# Swapping residues in a nanobody against a DUF4936 family protein

The target is a DUF4936 family protein from Betaproteobacteria.

Target sequence: MHPGRRRLFIYYRVDAARAQDALVEVGRMQAALCAHHAGLLAELLRRPGSTDSEVTVMETYMLDAPYGIDERLQAEIEDAAAQALAGWLCGARHVEVFEPCA

Starting nanobody, numbered sequentially like the target: QVQLQESGGGLVQAGGSLRLSCVASGRTFSGDWTVWFRQAPGKERKFVAAILDSETYYAESVKGRFTISRDNAKNTVHLQMNSLKPEDTAVYYCHSLDLETIRSYWGKGTQVTVSS

A model of the two together, with the target as the first chain:
Amino acid sequence: MHPGRRRLFIYYRVDAARAQDALVEVGRMQAALCAHHAGLLAELLRRPGSTDSEVTVMETYMLDAPYGIDERLQAEIEDAAAQALAGWLCGARHVEVFEPCA
Amino acid sequence: QVQLQESGGGLVQAGGSLRLSCVASGRTFSGDWTVWFRQAPGKERKFVAAILDSETYYAESVKGRFTISRDNAKNTVHLQMNSLKPEDTAVYYCHSLDLETIRSYWGKGTQVTVSS
């Protein structure tokens, strides 16, 4: 029996002074992933009220499929992010998996 | 104050063409990631095409048929849709991510209907 529609929520901090450049790379990564994976929806969000020194960013991923984002696609997303964000992060990249209730 | 307005949708026969436009007011598209999505009835939104500066990306299902472009002088992003198929029937949404403020904006969408 498969889990419900698995969704990824991934957050981290980036230096506010470099945030534009970092998010160009994240946007490029997300566009490439969505172009390659039919039905993949990706968004980029920020925590409002960020400090002058750091911006908290969230990547979201959903897939229009019964299982959602399976472990193989999750690993591909994490590998792409490791390449795109090399040297940009302040601290850890937090990966969380959720599914719709019920 | 920032608003995105899509236009250019309509009813067209299979094999035909449409050109969608997304015009921003209240800011410029320059430096934004701009994405076209589409949503068929009862389905999730799906990625169609994206543009940043001169870089473009396309979903496999539209590659070779659709072209995304930006006209900075008119503050407009276009989606040229050729060789349309009934499967392209959807509401098309324009989305823009302002990389300075990390804020996103959505248009209200424009309906595209491709009849066989």

Every structure and binding effect described here is computed, and none is measured.

## Round 1: W33L+T101N

The nanobody's Trp33, in CDR1, hydrogen-bonds to the backbone of target Val24 and lies against Gly27, Arg28 and Ala31. Thr101, in CDR3, makes a backbone hydrogen bond to target Arg46. Which way do these swaps shift affinity?

Result: Upward; predicted affinity rises, and this variant becomes the reference, the best design so far. Leu33 keeps only the Gly27 contact, while Asn101 retains the backbone bond. A smaller side chain may sit more easily against the target helix, but this round cannot separate the two swaps.

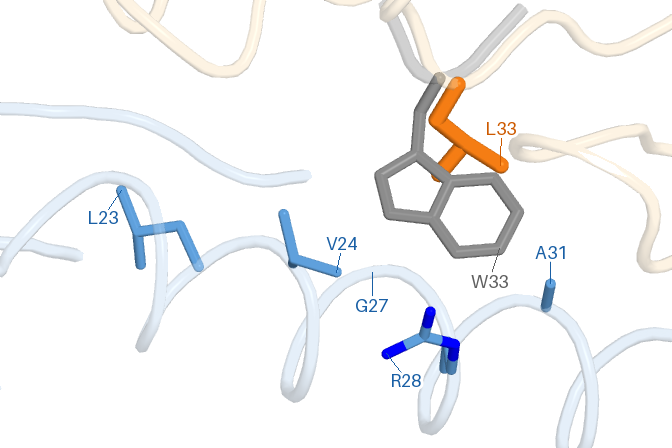
W33L beside target Val24, Gly27, Arg28 and Ala31, with the old side chain gray, the new one orange and target residues blue. Dashes in these pictures mark polar contacts in a single prediction; a bond that most other predictions lack is treated as absent in the text.

## Round 2: L52F+Y57R

In CDR2, Leu52 grazes target Val24 and Arg28, and Tyr57 covers target Ala31 and Ala32. Is the variant predicted to bind more strongly?

Result: No, it appears to bind far more weakly, and the reference stands. The variant cannot be placed reliably on the target. Arg57 would bring a positive charge to a nonpolar patch near target Arg28, and Phe52 may crowd the helix.

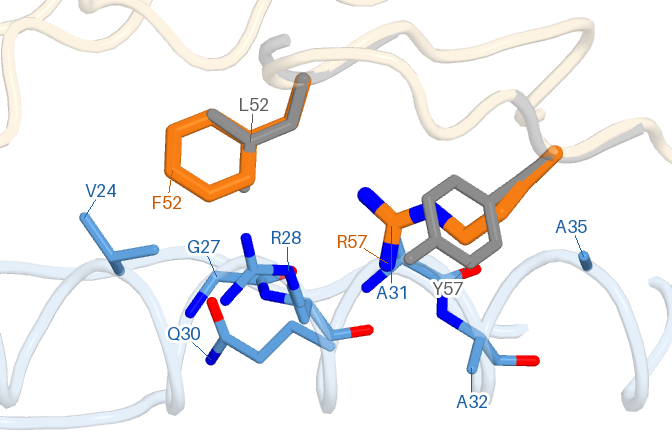
L52F+Y57R laid onto the earlier design's pose, near target Val24, Arg28, Ala31 and Ala32.

## Round 3: I102E

Ile102, in CDR3, rests against target Leu23 and Arg46. Suppose it became glutamate. What would happen to binding?

Result: It would probably weaken sharply, so Ile102 stays. No clear binding arrangement emerges. Pairing glutamate with Arg46 looks attractive, but losing a hydrocarbon contact and burying a charge beside Leu23 probably cost more.

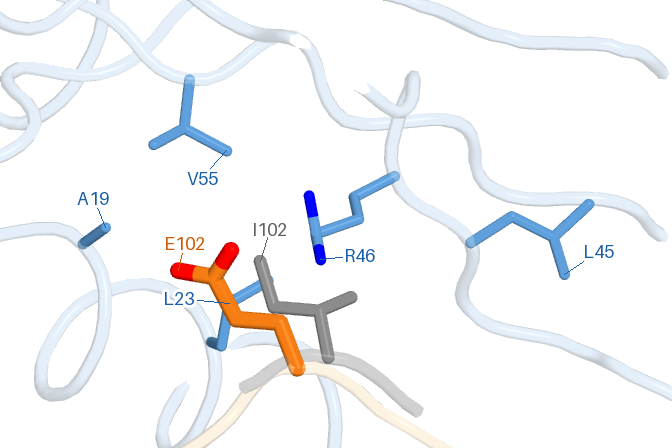
I102E near target Leu23, Arg46 and Val55.

## Round 4: D53G+Y57A

Asp53, in CDR2, forms a salt bridge with target Arg28, while Tyr57 lies over target Ala31 and Ala32. In which direction does affinity move?

Result: Downward; predicted affinity drops steeply, and neither swap is kept. The variant's position on the target is uncertain. Glycine removes a charge partner and alanine removes a broad ring, and either loss could be responsible.

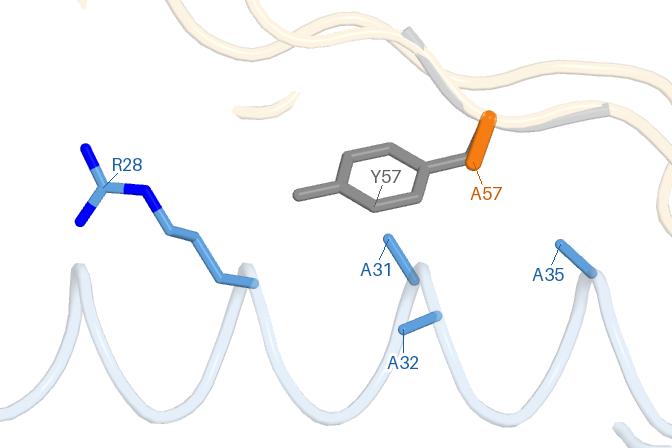
Y57A laid onto the earlier design's pose, near target Arg28, Ala31, Ala32 and Ala35.

## Round 5: L97Y

Leu97, in CDR3, meets Leu44 on a target strand. Is the tyrosine variant predicted to bind more strongly?

Result: No, it appears much weaker, and Leu97 stays. The model finds no dependable fit. A long, rigid ring with a polar tip may need more room than this spot offers.

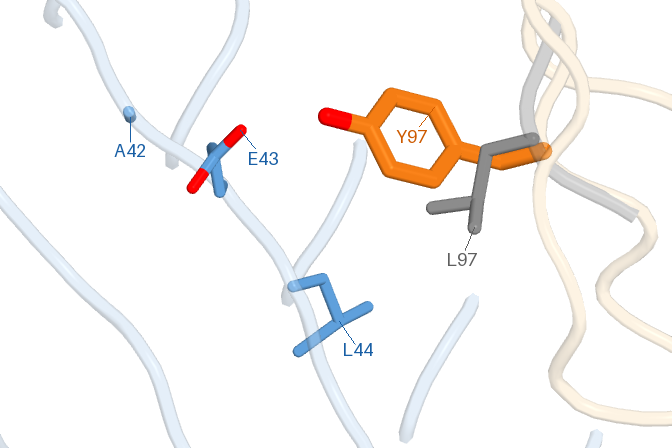
L97Y near target Ala42, Glu43 and Leu44.

## Round 6: D53Y+E55T+N101R

Asp53 and Glu55, both in CDR2, form salt bridges with target Arg28, and the backbone of Asn101 bonds to target Arg46. Suppose all three were swapped. What would happen to binding?

Result: It would probably weaken greatly, leaving the reference unchanged. The complex is poorly defined. Arg28 loses both acidic partners and a positive charge arrives near Arg46, so unfavorable electrostatics is a plausible cause.

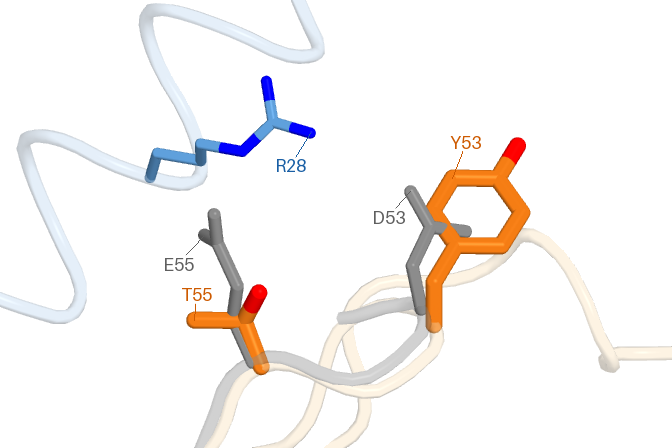
D53Y+E55T laid onto the earlier design's pose, beside target Arg28.

## Round 7: E55Q+Y57L+N101W

Glu55 lies along target Arg28 and pairs with its charge, Tyr57 covers target Ala31 and Ala32, and Asn101 bonds to target Arg46 through its backbone. Which way does affinity shift?

Result: Downward; a large drop is predicted, and the swaps are discarded. No trustworthy placement is found. Glutamine has glutamate's shape without its charge, leucine lacks a flat face, and tryptophan adds bulk. Any of these could matter.

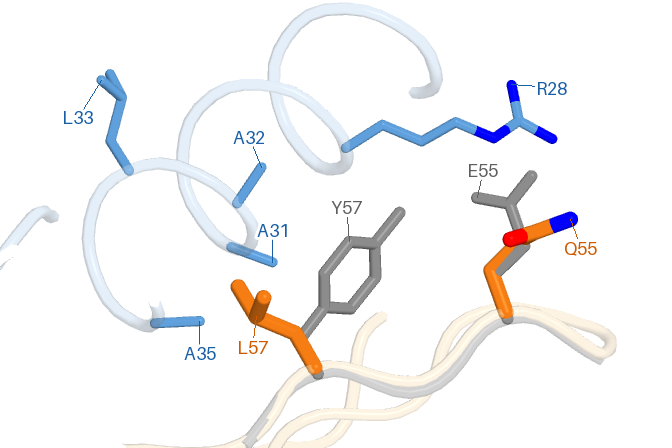
E55Q+Y57L laid onto the earlier design's pose, near target Arg28, Ala31 and Ala32.

## Round 8: Y58W

Tyr58, in CDR2, only brushes target Ala35. Is a tryptophan variant predicted to bind more strongly?

Result: No, it appears far weaker, so Tyr58 remains. The model cannot settle on a bound arrangement. So faint a contact does not explain the loss, though the larger ring might disturb the nanobody's own loop.

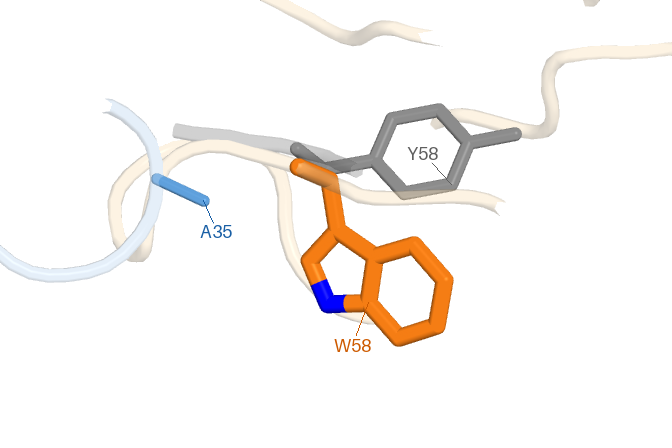
Y58W near target Ala35.

## Round 9: Y57F

Tyr57 sits over target Ala31 and Ala32. Suppose it lost its hydroxyl and became phenylalanine. What would happen to binding?

Result: It would likely improve, and Y57F joins the reference. Phe57 keeps both alanine contacts and, in this model, also reaches target Arg28. Alanines leave a shallow, nonpolar surface on a helix, which probably suits a flat ring with no hydroxyl to strip of water.

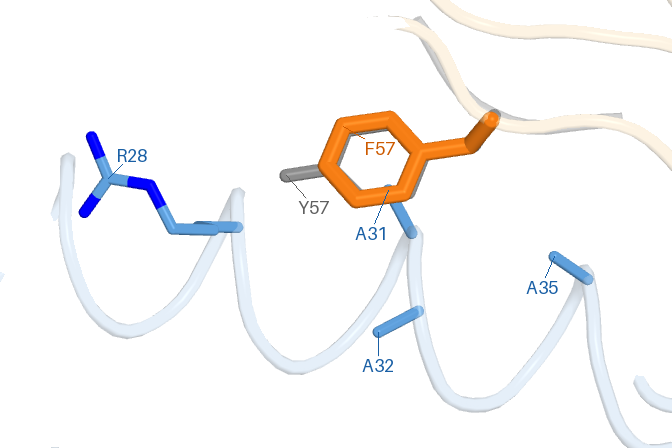
Y57F beside target Arg28, Ala31, Ala32 and Ala35.

## Round 10: L97I+L99F+E100K

In CDR3, Leu97 touches target Leu44, Leu99 touches target Leu23 and Val24, and Glu100 touches target Gln20. In which direction do these swaps move affinity?

Result: Upward; predicted affinity rises, and all three enter the reference. Ile97 has no lasting target contact, Lys100 still meets Gln20, and Phe99 adds Gly27 to its neighbors. Glycine leaves a hollow on a helix that a ring could fill, although this round alone cannot credit any one swap.

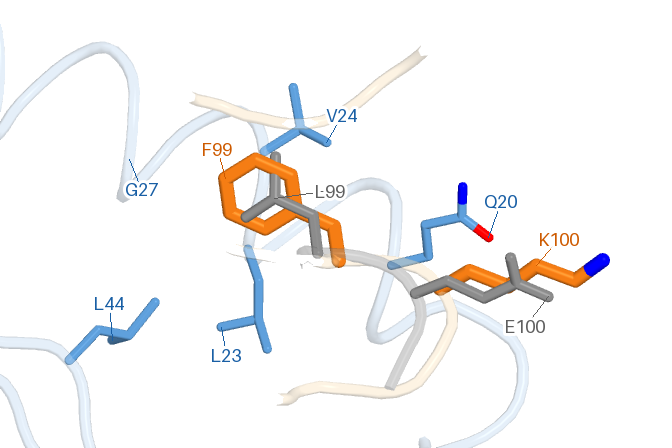
L99F+E100K beside target Gln20, Leu23, Val24 and Gly27.

## Round 11: A50S+F57H

In CDR2, Ala50 lightly touches target Ala31, and Phe57 now lies on target Ala31 and Ala32. Is the variant predicted to bind more strongly?

Result: No, it appears much weaker, and the reference holds. Ser50 still skims Ala31, while His57 leaves Ala31 and contacts Ala32 and Ala35. Both swaps bring polar atoms to methyl groups that cannot hydrogen-bond with them, which may explain the loss.

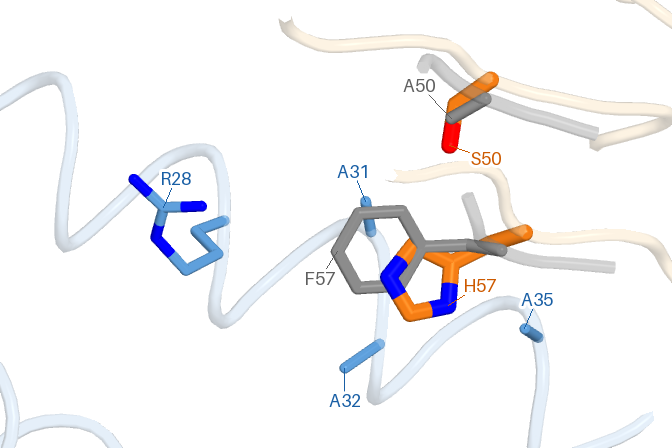
A50S+F57H near target Ala31, Ala32 and Ala35.

## Round 12: E55W+F99V+I102Y

Glu55 pairs with target Arg28, and Phe99 covers target Leu23, Val24 and Gly27. Ile102 nestles among target Leu23, Arg46 and Val55, with a backbone hydrogen bond to Arg46. Suppose all three changed. What would happen to binding?

Result: It would probably weaken severely, so none is kept. The prediction gives no reliable complex. A salt bridge is removed, valine offers the helix less surface, and tyrosine may overfill the space at 102, but their shares are unknown.

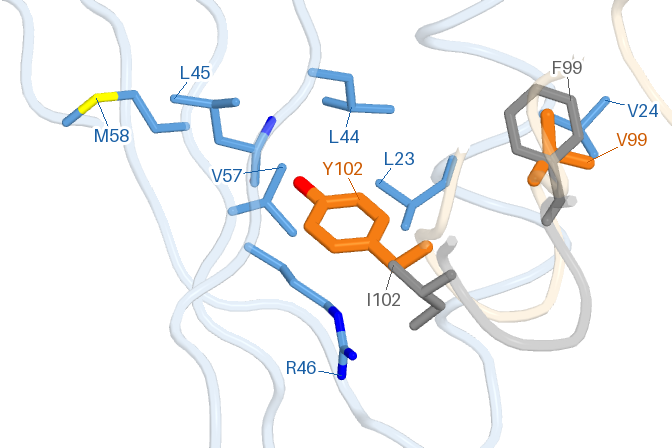
F99V+I102Y laid onto the earlier design's pose, near target Leu23, Val24, Leu44 and Arg46.

## Round 13: F99L

Phe99 spans target Leu23, Val24 and Gly27. Which way does affinity shift when leucine returns here alone?

Result: Downward; predicted affinity drops, and Phe99 stays. Leu99 holds Leu23 and Val24 but loses Gly27. This isolates the ring's contribution and suggests that its reach over the glycine helped in round 10.

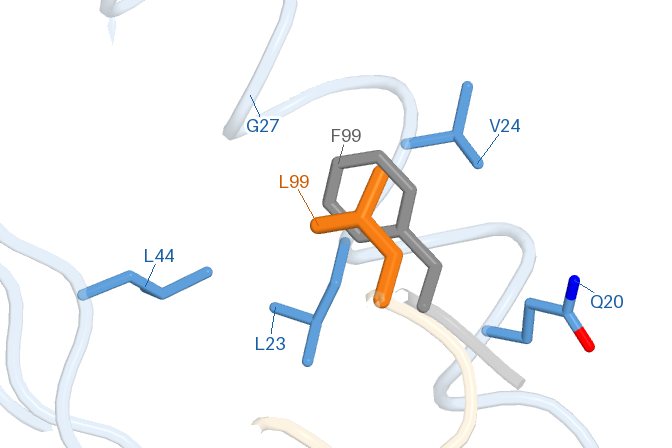
F99L beside target Leu23, Val24 and Gly27.

## Round 14: A50L+F57I

Ala50 sits at the edge of target Ala31, and Phe57 covers target Ala31 and Ala32. Is this pair of hydrophobic swaps predicted to strengthen binding?

Result: No, the variant appears far weaker and is set aside. Its placement is unresolved. Hydrophobicity alone seems insufficient: leucine may be too large for position 50, and branched isoleucine may not lie flat as a ring does.

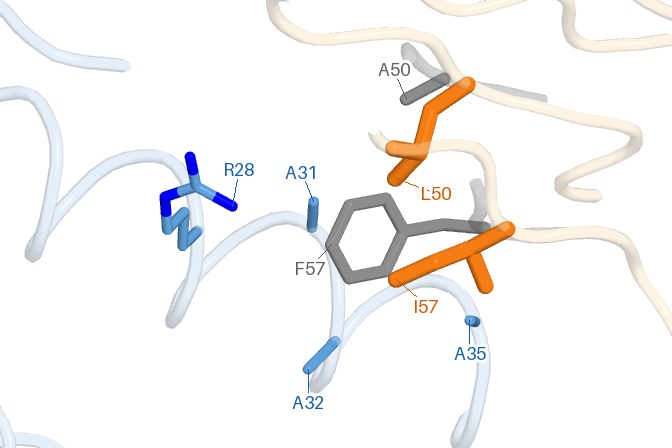
A50L+F57I near target Arg28, Ala31, Ala32 and Ala35.

## Round 15: Y58H

Tyr58 makes only glancing contact with target Ala35. Suppose it became histidine. What would happen to binding?

Result: Probably little change at all, and the reference keeps Tyr58. His58 is just as peripheral. The nanobody's Glu60 gains a backbone-to-backbone hydrogen bond with Ala35, without any evident predicted benefit.

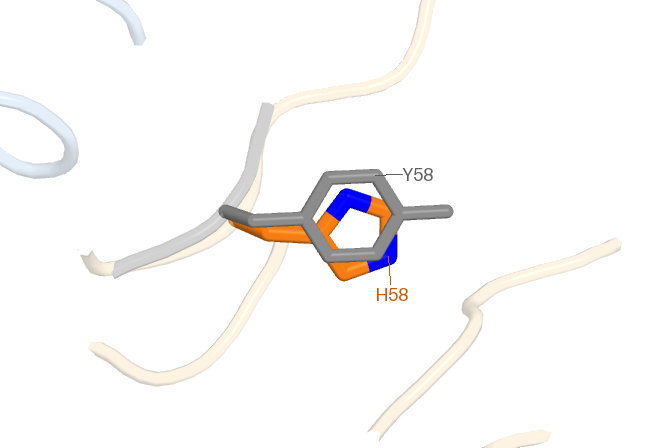
Y58H, with no target residue close enough to be drawn.

## Round 16: Y58F

The same Tyr58, at the fringe of target Ala35, now becomes phenylalanine. In which direction does affinity move?

Result: Neither direction; predicted affinity is about unchanged, and Tyr58 stays. Phe58 also just grazes Ala35. Removing a hydroxyl helped at 57, but this ring is probably too far from the target for it to matter. Of the rings tried here, only the bulkiest is poorly tolerated.

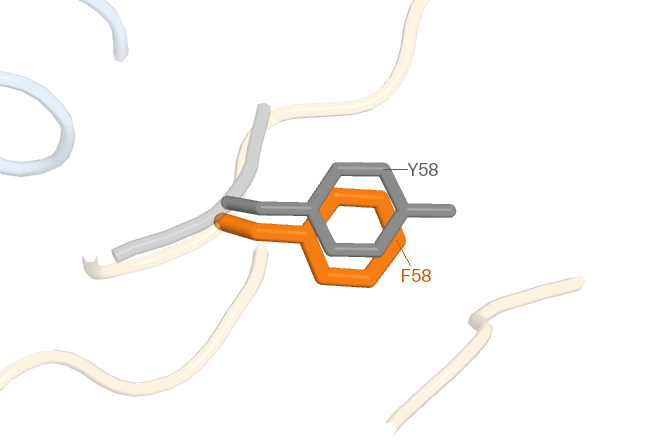
Y58F, with no target residue near enough to appear.

## Round 17: N101T

In the current reference, Asn101 has only a faint contact with target Arg46. Is restoring threonine predicted to strengthen binding?

Result: No, it appears comparable, so Asn101 remains. Thr101 touches Arg46 just as lightly. Either small polar residue seems to serve, which hints that W33L drove the gain in round 1, although the surrounding design has since changed.

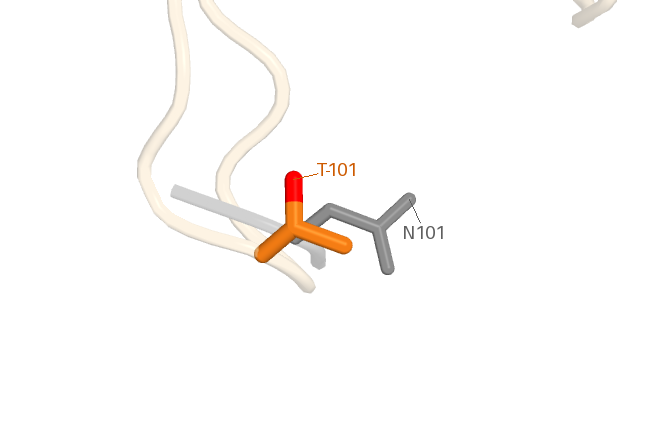
N101T, with no target residue within drawing range.

## Round 18: L33F+L52P

Leu33 rests on target Gly27 and Ala31, and Leu52 leans on target Arg28. Suppose both were swapped. What would happen to binding?

Result: It would probably weaken greatly, and both leucines stay. No convincing complex forms in the model. Phenylalanine returns bulk to a position where leucine may fit better than tryptophan, and proline could distort the CDR2 backbone.

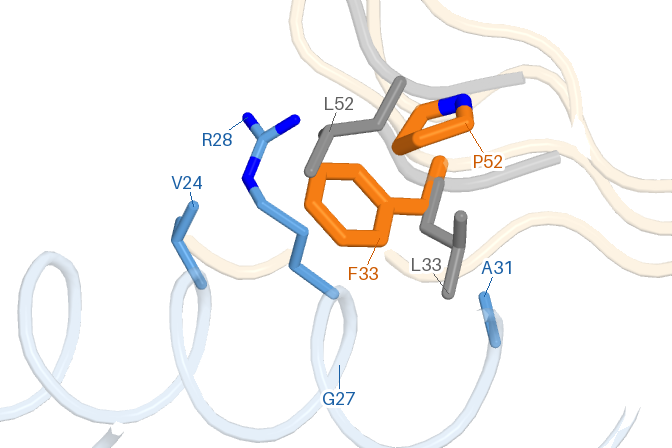
L33F+L52P near target Val24, Gly27, Arg28 and Ala31.

## Round 19: E55Y+N101K

Glu55 holds its salt bridge with target Arg28, while Asn101 skims target Arg46. Which way does affinity shift?

Result: Downward; predicted affinity falls sharply, and the reference is retained. The bound arrangement is again uncertain. Tyrosine cannot replace the charge pair, and lysine may repel Arg46. Every variant lacking Glu55 fares badly, though each also carries other swaps.

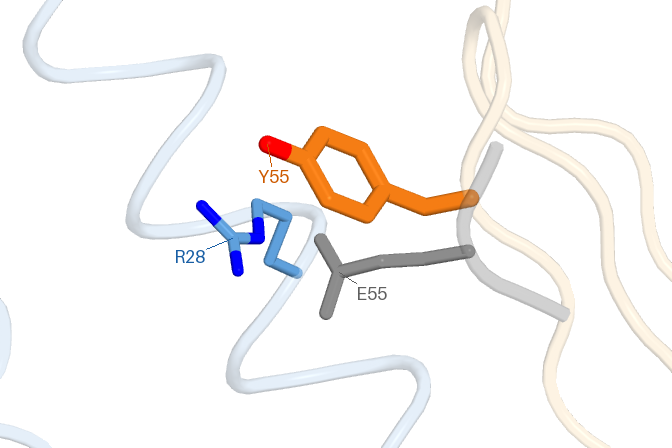
E55Y beside target Arg28.

## What this target wants from a binder

The best design is the reference from round 10, carrying W33L+Y57F+L97I+L99F+E100K+T101N. It is predicted to bind far better than the starting nanobody, with a confidently modelled interface.

Final sequence: QVQLQESGGGLVQAGGSLRLSCVASGRTFSGDLTVWFRQAPGKERKFVAAILDSETFYAESVKGRFTISRDNAKNTVHLQMNSLKPEDTAVYYCHSIDFKNIRSYWGKGTQVTVSS

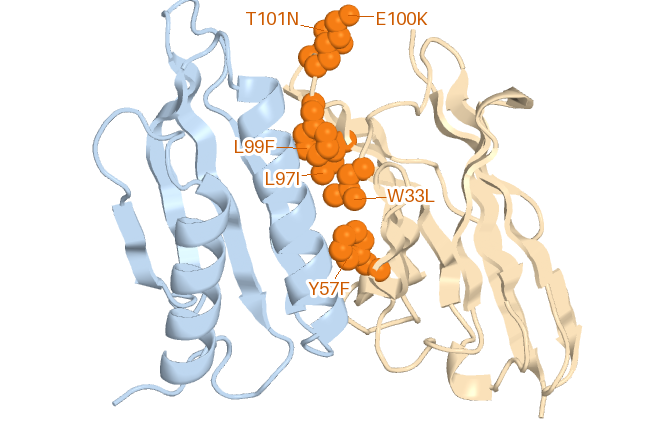
The whole final complex, with the target pale blue, the nanobody pale orange and side chains that differ from the start as orange spheres.

The predictions favor flat, nonpolar rings on the target's helix: Phe57 over Ala31 and Ala32, and Phe99 over Leu23, Val24 and Gly27. Single swaps support both. They also favor aliphatic Ile102 among target Leu23, Arg46 and Val55, where its backbone bonds to Arg46.

With less certainty, since the swaps came in groups, they favor Leu33 against target Gly27 and Ala31, a small Ala50, and Leu52 and acidic Glu55 beside target Arg28, with Asp53 retained. Lys100 meets target Gln20, but its own effect is untested. So are the framework contacts that complete the interface: Phe37 with target Leu41, Glu44 with target Asp64, and Phe47 with target Cys34 and Ala35.

There is some freedom at 58, for tyrosine, phenylalanine or histidine, and at 101, for asparagine or threonine. The predictions argue against glutamate at 102, tyrosine at 97 and tryptophan at 58. More tentatively, they disfavor polar or nonaromatic replacements for Phe57, bulky or positive residues at 101, and taking away the negative charge that faces target Arg28.